A binder for this site, on a STAS/SEC14 domain-containing protein from Archangiaceae, had to cover an exposed, largely hydrophobic helix while also accommodating the charged side chains and open backbone groups around it.

The target sequence: MNPISDIQEDDSLWPLLIVRFVGEPTTPQAEAHLQRMETVLERGERYVALFDSSGVTGMGLAEQRHLQAAWMRKHDARLRELRLGATYVMHSPVFWLTVNVVLSLKPSPSPYFITTKMDEAAEWAAKRLDEDGQEAAARRVREQFRLLPGRKTGTG

The starting design, a 67-residue minibinder: MSGMSPEERRRAGREAVRRLRAGDARLRAFVREQVEDQDLEPNPDYTPEQRAAYAIVRRLRRALRER

In silico complex, binder last:
């Protein structure tokens, strides 16, 4: 069996950026992803990120989480300026629970939403775009994910 | 805790404790990194939601200390 691992950026629904984690990404793959994310910030446009971990087969390396954290600190001002929000799809209830409770106890530099369901993440992202006045983009996101118009997201 | 009902949260909590007690080494290392290696301390200014979250952190820490 040939294990496939990667981190893929999909901007086909820009200003929604979808980042897909596949398999068990390597540290060089994480570094390459972070370099491409610098290019995203260089666009200078407001956007929403959706991090999809549904294809992950492992837990990742602490080294990679430290790299991500350092990158976030380096680009904090640009992220606060440009990233309207970040939403995360985590299919493992244990991962979801652990990450959710830890993040809720730390200061957050931007809005975030963690869920086990892709349609909830997509609706949350579309709502961020609506609030930024980007109604056409929000509509495209809802159409792509086949969301019902006016449907309340399922939190609470 | 958005996106998960109270029942789903309770179920996820029971499963997490069960797996940590079963000795899943990779899961234990990940959870330890998240709840013990970060400076998460009691804070009297926590909101009710944060207090509930901290209670879960304590439950996970306890499970990590058990065999």
């Amino acid at each position: 069996m040939n294990p496939i691992s990667d981190i893929q950026e999909d901007d086909s629904l820009w200003p929604l950026l979808i980042v897909r984690f596949v398999g068990e990404p390597t540290t060089p793959q994480a570094e390459a992803h972070l370099q491409r994310m610098e290019t995203v910030l260089e666009r200078g446009e407001r956007y929403v990120a959706l991090f999809d971990s549904s294809g992950v087969t492992g837990m990742g390396l602490a080294e990679q989480r430290h790299l991500q954290a350092a990158w976030m600190r380096k680009h904090d001002a640009r992220l606060r300026e440009l990233r309207l929000g970040a939403t995360y799809v985590m299919h493992s209830p244990v991962f979801w629970l652990t990450v959710n409770v830890v993040l809720s106890l730390k200061p957050s530099p931007s809005p975030y939403f963690i869920t086990t369901k892709m349609d909830e993440a997509a609706e949350w992202a579309a709502k961020r775009l609506d609030e930024d006045g980007q109604e056409a983009a929000a509509r495209r996101v809802r159409e792509q994910f086949r969301l019902l118009p006016g449907r309340k997201t399922g939190t609470g | 805790m958005s996106g998960m009902s109270p029942e789903e949260r309770r179920r996820a909590g029971r499963e997490a404790v069960r797996r940590l007690r079963a000795g899943d080494a990779r899961l234990r290392a990940f959870v330890r990194e998240q709840v013990e290696d970060q400076d998460l301390e009691p804070n009297p200014d926590y909101t009710p939601e944060q207090r509930a979250a901290y209670a879960i952190v304590r439950r996970l820490r306890r499970a990590l200390r058990e065999r």

All structures and effects on binding described here were computed, and none was measured.

At the start, the binder's three helices lay against the target's surface from Val94 to Leu105. At the rim, binder Arg26 and Glu33 formed salt bridges with target Glu24 and Arg65, respectively. Each step made substitutions in the best binder so far, the parent.

The first step changed glycine 3 to threonine and isoleucine 56 to leucine. Gly3 had no settled contact, while Ile56, in the third helix, lay against target Leu97 and Val101. The pair was predicted to impair binding and was dropped. Leu56 touched the same residues and Thr3 found no partner, so the contacts offered no clear explanation.

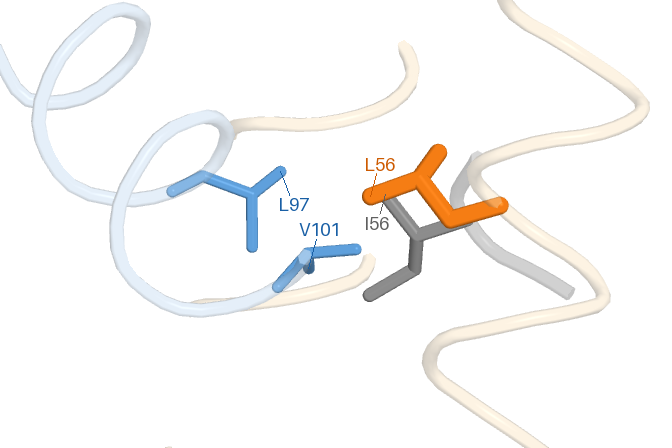
Isoleucine 56 to leucine beside target Leu97 and Val101, with the old side chain gray, the new one orange and the target's residues blue. Throughout, dashed lines are the polar contacts of just the one model drawn; the description keeps to bonds found in a majority of the models.

Next came serine 2 to asparagine, in the binder's N-terminal loop, where the serine only grazed target Trp96, Asn100, Phe113 and Ile114. By the model, this variant was more likely to bind, and it became the parent. Asn2 hydrogen-bonded to the backbone of target Tyr112, made a backbone hydrogen bond with Asn100, and rested against Tyr112 and Phe113. The longer amide probably reached far enough to fasten a loose end.

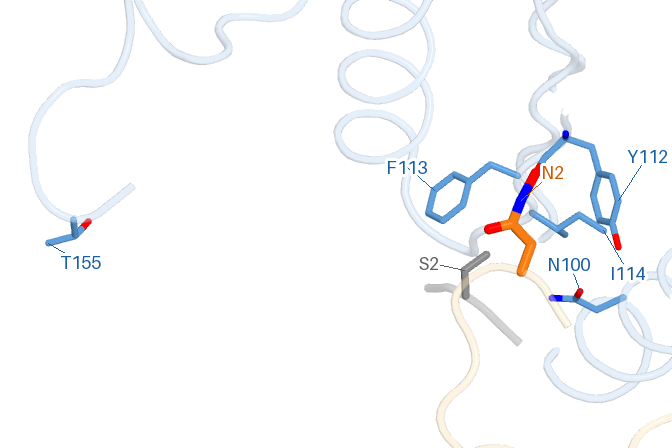
Serine 2 to asparagine, with target Asn100, Tyr112, Phe113 and Ile114.

In the first helix, arginine 19 to tyrosine replaced a side chain that leaned on target Val94. The substitution was predicted to impair binding and was not kept. Tyr19 still met Val94, but the binder's distant N-terminus lost contacts, including the hydrogen bond to target Tyr112. No local cause was evident.

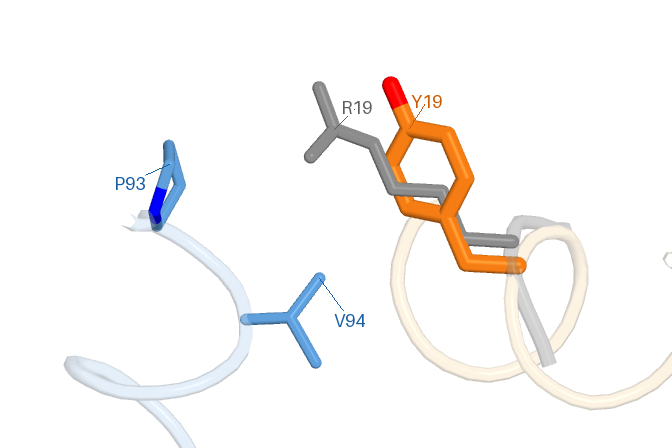
Arginine 19 to tyrosine, near target Pro93 and Val94.

Step four combined asparagine 2 to serine, glutamine 34 to phenylalanine and isoleucine 56 to phenylalanine. On the target, Asn2 had held Asn100, Tyr112 and Phe113, Gln34 in the second helix had touched Thr98, and Ile56 had covered Leu97 and Val101. The model made this design less likely to bind, and the parent stood. Phe34 reached target Val99, Val102 and Leu103, Phe56 gained no partners, and Ser2 lost the hydrogen bonds. The looser terminus may have outweighed any new packing.

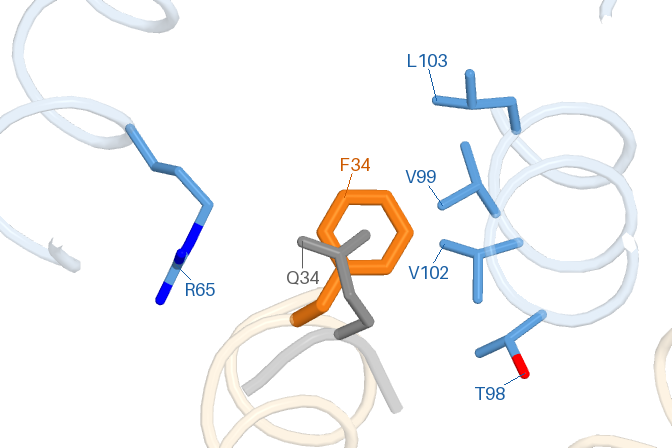
Glutamine 34 to phenylalanine, with target Thr98, Val99, Val102 and Leu103.

Phenylalanine 30 to tyrosine was then tried alone. This ring, on the second helix, sat among target Arg65, Phe95 and Thr98. Adding the hydroxyl was predicted to impair binding, so Phe30 stayed. Tyr30 kept those neighbours and added target Met59, but formed no hydrogen bond, and the binder's N-terminus lost contacts. An unpaired hydroxyl in a mostly nonpolar setting may have carried a cost.

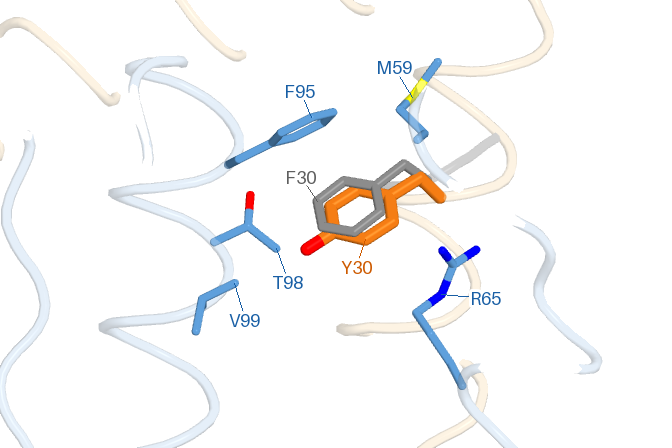
Phenylalanine 30 to tyrosine, among target Met59, Arg65, Phe95 and Thr98.

The sixth step changed methionine 1 to glutamine, glycine 3 to isoleucine and tyrosine 46 to leucine, all in loops. Met1 had rested on target Asn100 and Val101, Gly3 had brushed Phe113, and Tyr46 had covered Leu105. By the model, the variant was far less likely to bind, and it was discarded. It could not be placed reliably on the target, so there were no new contacts to interpret and no single substitution to blame.

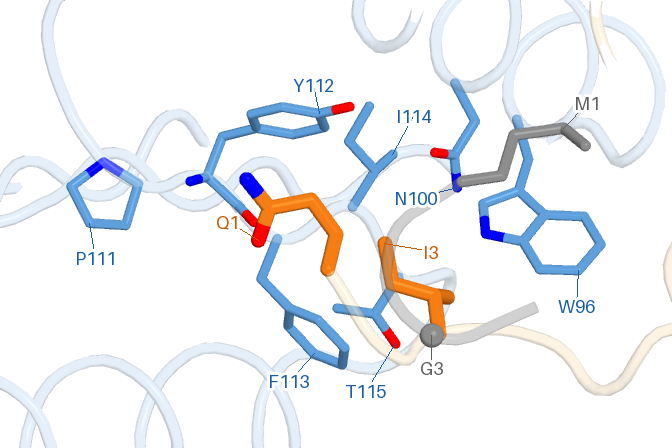
Methionine 1 to glutamine and glycine 3 to isoleucine, overlaid on the parent's pose near target Trp96, Asn100 and Phe113.

Two neighbours in the second helix changed next, glutamate 33 to aspartate and glutamine 34 to methionine. Glu33 had touched target Ala62 and paired with Arg65, while Gln34 had met only Thr98. Together the substitutions were predicted to improve binding, and both were carried forward. Asp33 kept the salt bridge and added a hydrogen bond to target His66, and Met34 spread across Thr98, Val99 and Val102. A flexible nonpolar chain plausibly suited those valines better than an amide, though this step could not divide the credit.

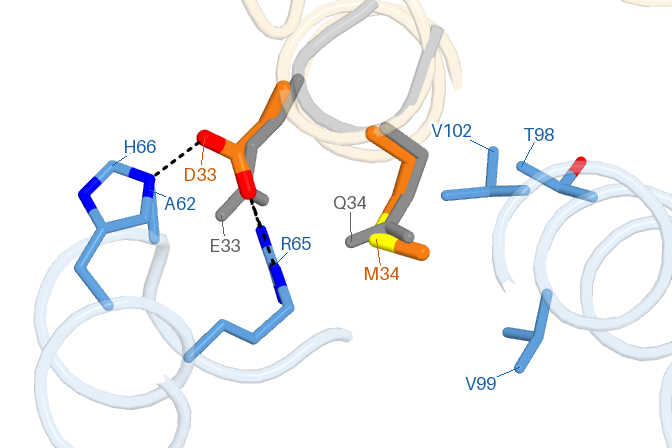
Glutamate 33 to aspartate and glutamine 34 to methionine, with target Arg65, His66, Thr98, Val99 and Val102.

Aspartate 33 to serine followed, along with isoleucine 56 to tyrosine. The aspartate had engaged target Ala62, Arg65 and His66, and the isoleucine Leu97 and Val101. The prediction was impaired binding, and neither was retained. Ser33 offered only a hydrogen bond to Arg65, while Tyr56 had the same partners as before. Losing the charge pair was a likely contributor.

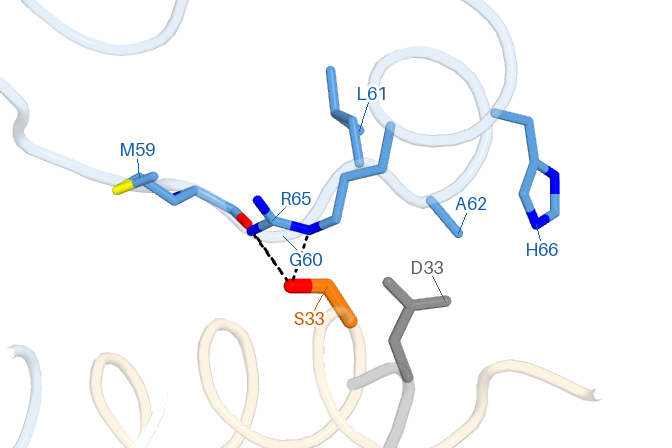
Aspartate 33 to serine, facing target Ala62, Arg65 and His66.

Step nine brought asparagine 2 to serine, phenylalanine 30 to isoleucine and methionine 34 to glutamine. In this parent, Asn2 lay against target Tyr112, Phe30 against Met59, Arg65, Phe95 and Thr98, and Met34 against Thr98, Val99 and Val102. The combination was predicted to impair binding greatly and was rejected. Ile30 kept only Met59 and Phe95, Gln34 kept only Thr98, and Ser2 hardly reached the surface. Thinner packing in several places probably added up.

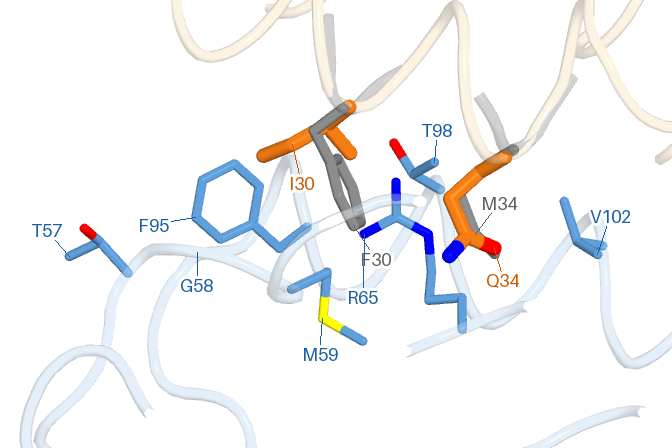
Phenylalanine 30 to isoleucine and methionine 34 to glutamine, with target Met59, Arg65, Phe95, Thr98 and Val102.

Asparagine 2 to serine was then paired with leucine 40 to phenylalanine. Asn2 had touched target Tyr112, and Leu40, in the loop after the second helix, had nestled against Val102, Leu105 and Lys106. The model rated this design much less likely to bind, leaving the parent in place. Ser2 traded Tyr112 for a hydrogen bond to target Asn100, and Phe40 kept the leucine's neighbours. These modest shifts did not explain so large a drop.

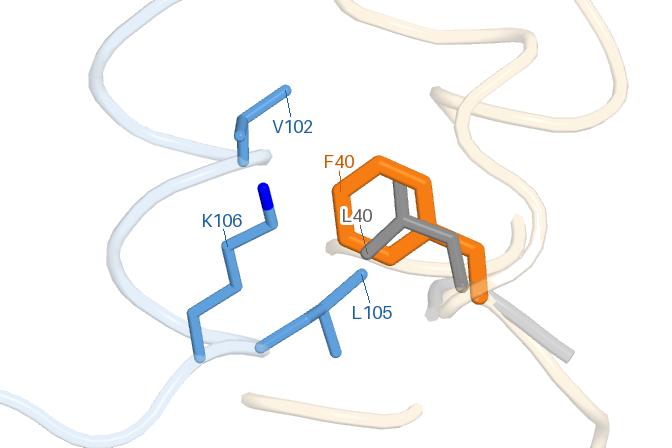
Leucine 40 to phenylalanine, against target Val102, Leu105 and Lys106.

The eleventh step joined methionine 4 to glutamine with phenylalanine 30 to tyrosine. Met4 had covered target Trp96, Leu97 and Asn100, and Phe30 had contacted Met59, Arg65, Phe95 and Thr98. These substitutions were predicted to impair binding and were set aside. Gln4 retained only Trp96, and Tyr30 only Met59 and Phe95, again without a hydrogen bond. Both added polarity with no evident return, and either could have been responsible.

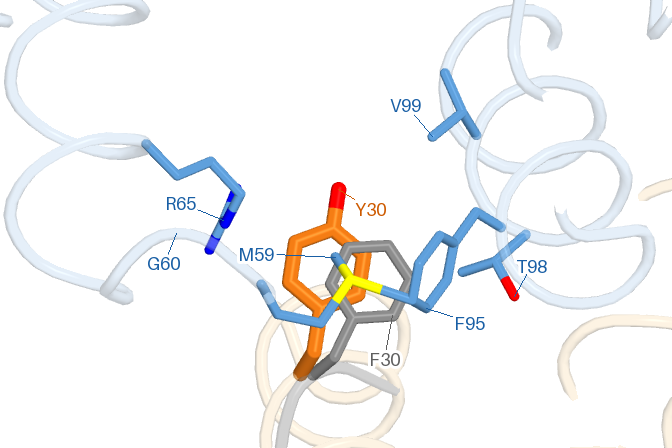
Phenylalanine 30 to tyrosine, near target Met59, Arg65, Phe95 and Thr98.

Arginine 26 to histidine came next, with aspartate 37 to tryptophan. Arg26 had paired with target Glu24 and touched Met59, while Asp37, in a loop, had paired with Lys106. The variant was less likely to bind, by the model, and the parent remained. His26 kept only Met59, and Trp37 turned to target His66 and Ala69, hydrogen-bonding to the histidine. The new contacts apparently did not repay the lost salt bridges.

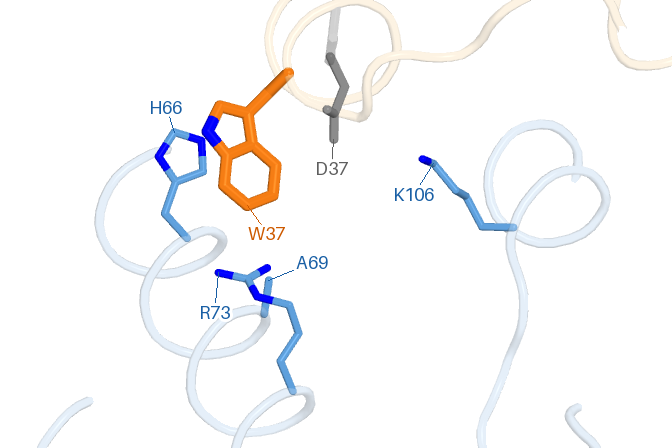
Aspartate 37 to tryptophan, with target His66, Ala69 and Lys106.

Step thirteen combined asparagine 2 to serine, phenylalanine 30 to isoleucine and leucine 40 to phenylalanine. The old residues had met, respectively, target Tyr112, the patch around Phe95, and the patch around Leu105. Binding was predicted to be severely impaired, and none was kept. Ser2 had no stable partner, Phe40 found nothing new, and Ile30 picked up target Gly58 but lost Arg65 and Thr98. The shorter, branched chain seemed unable to span what the ring had covered, although its own share of the drop was unclear.

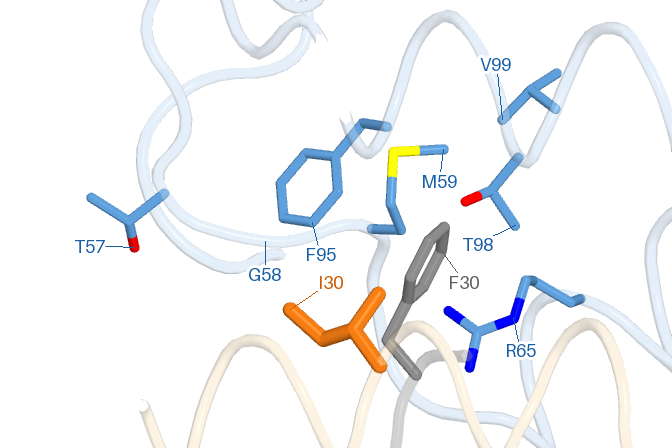
Phenylalanine 30 to isoleucine, with target Gly58, Met59, Arg65, Phe95 and Thr98.

Leucine 40 to phenylalanine was then made by itself, at the contact with target Val102, Leu105 and Lys106. It was predicted to impair binding, so Leu40 stayed. The ring kept those partners, but binder Asp37 lost its salt bridge to target Lys106, and binder Gln50 its hydrogen bond to the backbone of target Ser104. The extra bulk may have displaced them. The drop was smaller than in step ten, suggesting that removing Asn2 had carried its own cost there.

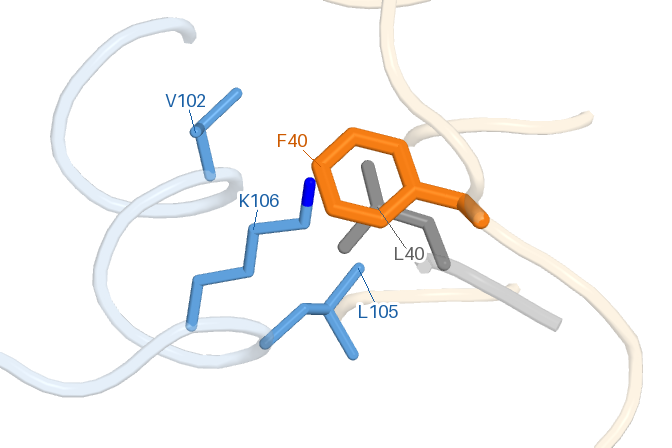
Leucine 40 to phenylalanine, beside target Val102, Leu105 and Lys106.

The fifteenth step changed glycine 13 to leucine, phenylalanine 30 to tyrosine and aspartate 33 to glutamate. Gly13, in the first helix, had scarcely reached target Leu97, Phe30 had touched Met59, Arg65, Phe95 and Thr98, and Asp33 had engaged Ala62, Arg65 and His66. The model found this design more likely to bind, and it became the parent. Leu13 now lay against Leu97, and Tyr30 added target Val94 and a hydrogen bond to Thr98. Glu33 kept the salt bridge but gave up His66. Leucine may have filled a gap and steadied its helix, and the tyrosine hydroxyl had a partner it lacked in steps five and eleven, but no one substitution could be credited.

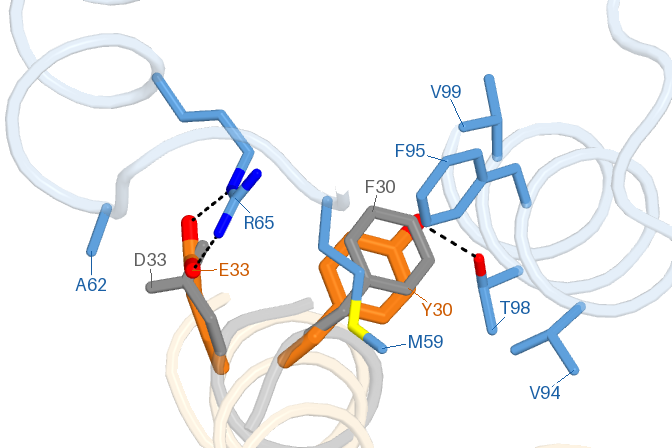
Phenylalanine 30 to tyrosine and aspartate 33 to glutamate, with target Met59, Arg65, Val94, Phe95 and Thr98.

Asparagine 2 to tyrosine altered a residue that, in this parent, hydrogen-bonded with target Asn100 and Tyr112 and touched Phe113. The substitution was predicted to impair binding and was dropped. Tyr2 merely leaned on Phe113, suggesting that aromatic contact was a poor exchange for those hydrogen bonds.

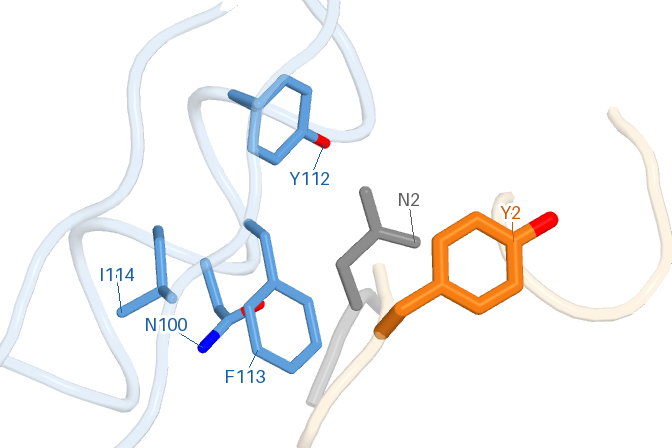
Asparagine 2 to tyrosine, near target Asn100, Tyr112 and Phe113.

Methionine 34 to serine replaced the side chain lying across target Thr98, Val99 and Val102. By the model, the result was less likely to bind, and Met34 was retained. Ser34 only skimmed Thr98 and Val102, and binder Tyr30 lost its hydrogen bond to target Thr98. Made alone, this substitution supported the idea that methionine's nonpolar reach mattered.

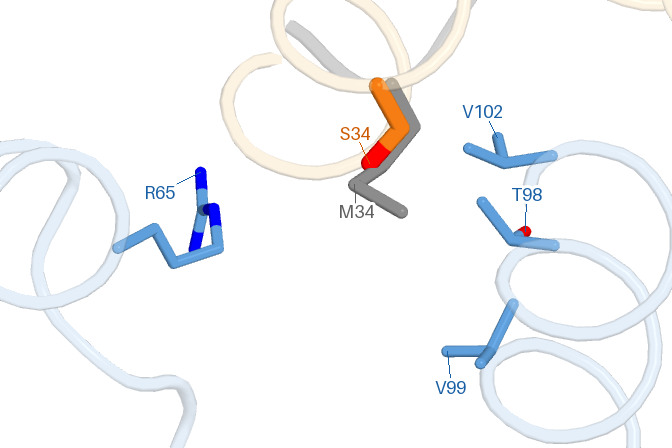
Methionine 34 to serine, with target Thr98, Val99 and Val102.

The best design overall was the one from step fifteen: MNGMSPEERRRALREAVRRLRAGDARLRAYVREMVEDQDLEPNPDYTPEQRAAYAIVRRLRRALRER

It differed from the start by serine 2 to asparagine, glycine 13 to leucine, phenylalanine 30 to tyrosine and glutamine 34 to methionine, position 33 having returned to glutamate. By the model it was far more likely to bind than the starting design, and its interface was predicted with confidence.

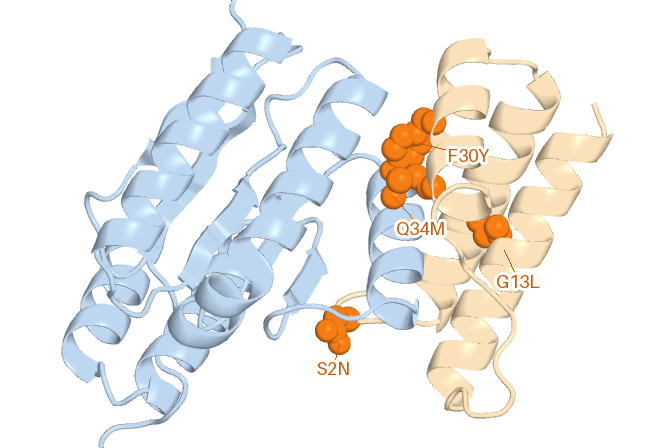
The whole final complex, with the target pale blue, the binder pale orange and the side chains that differ from the start as orange spheres.

The predictions favored a binder that covered the target's hydrophobic helix with mostly aliphatic side chains: Met4 over target Trp96 and Leu97, Leu13 and Ile56 around Leu97, Met34 across Thr98, Val99 and Val102, and Leu40 beside Leu105, which binder Tyr46 and Tyr54 also covered. At position 30 they favored an aromatic ring reaching target Arg65, Phe95 and Thr98, with tyrosine part of an improvement only when its hydroxyl was paired. Around the edge they favored Asn2 against the backbone of target Tyr112, either acidic residue at 33 facing Arg65, and Arg26 facing Glu24. They disfavored serine or tyrosine at 2, tyrosine at 19, serine at 34 and phenylalanine at 40. On the weaker evidence of combined substitutions, they also argued against replacing Ile56, putting isoleucine at 30, making the N-terminal methionines polar, or giving up the salt bridges at the rim.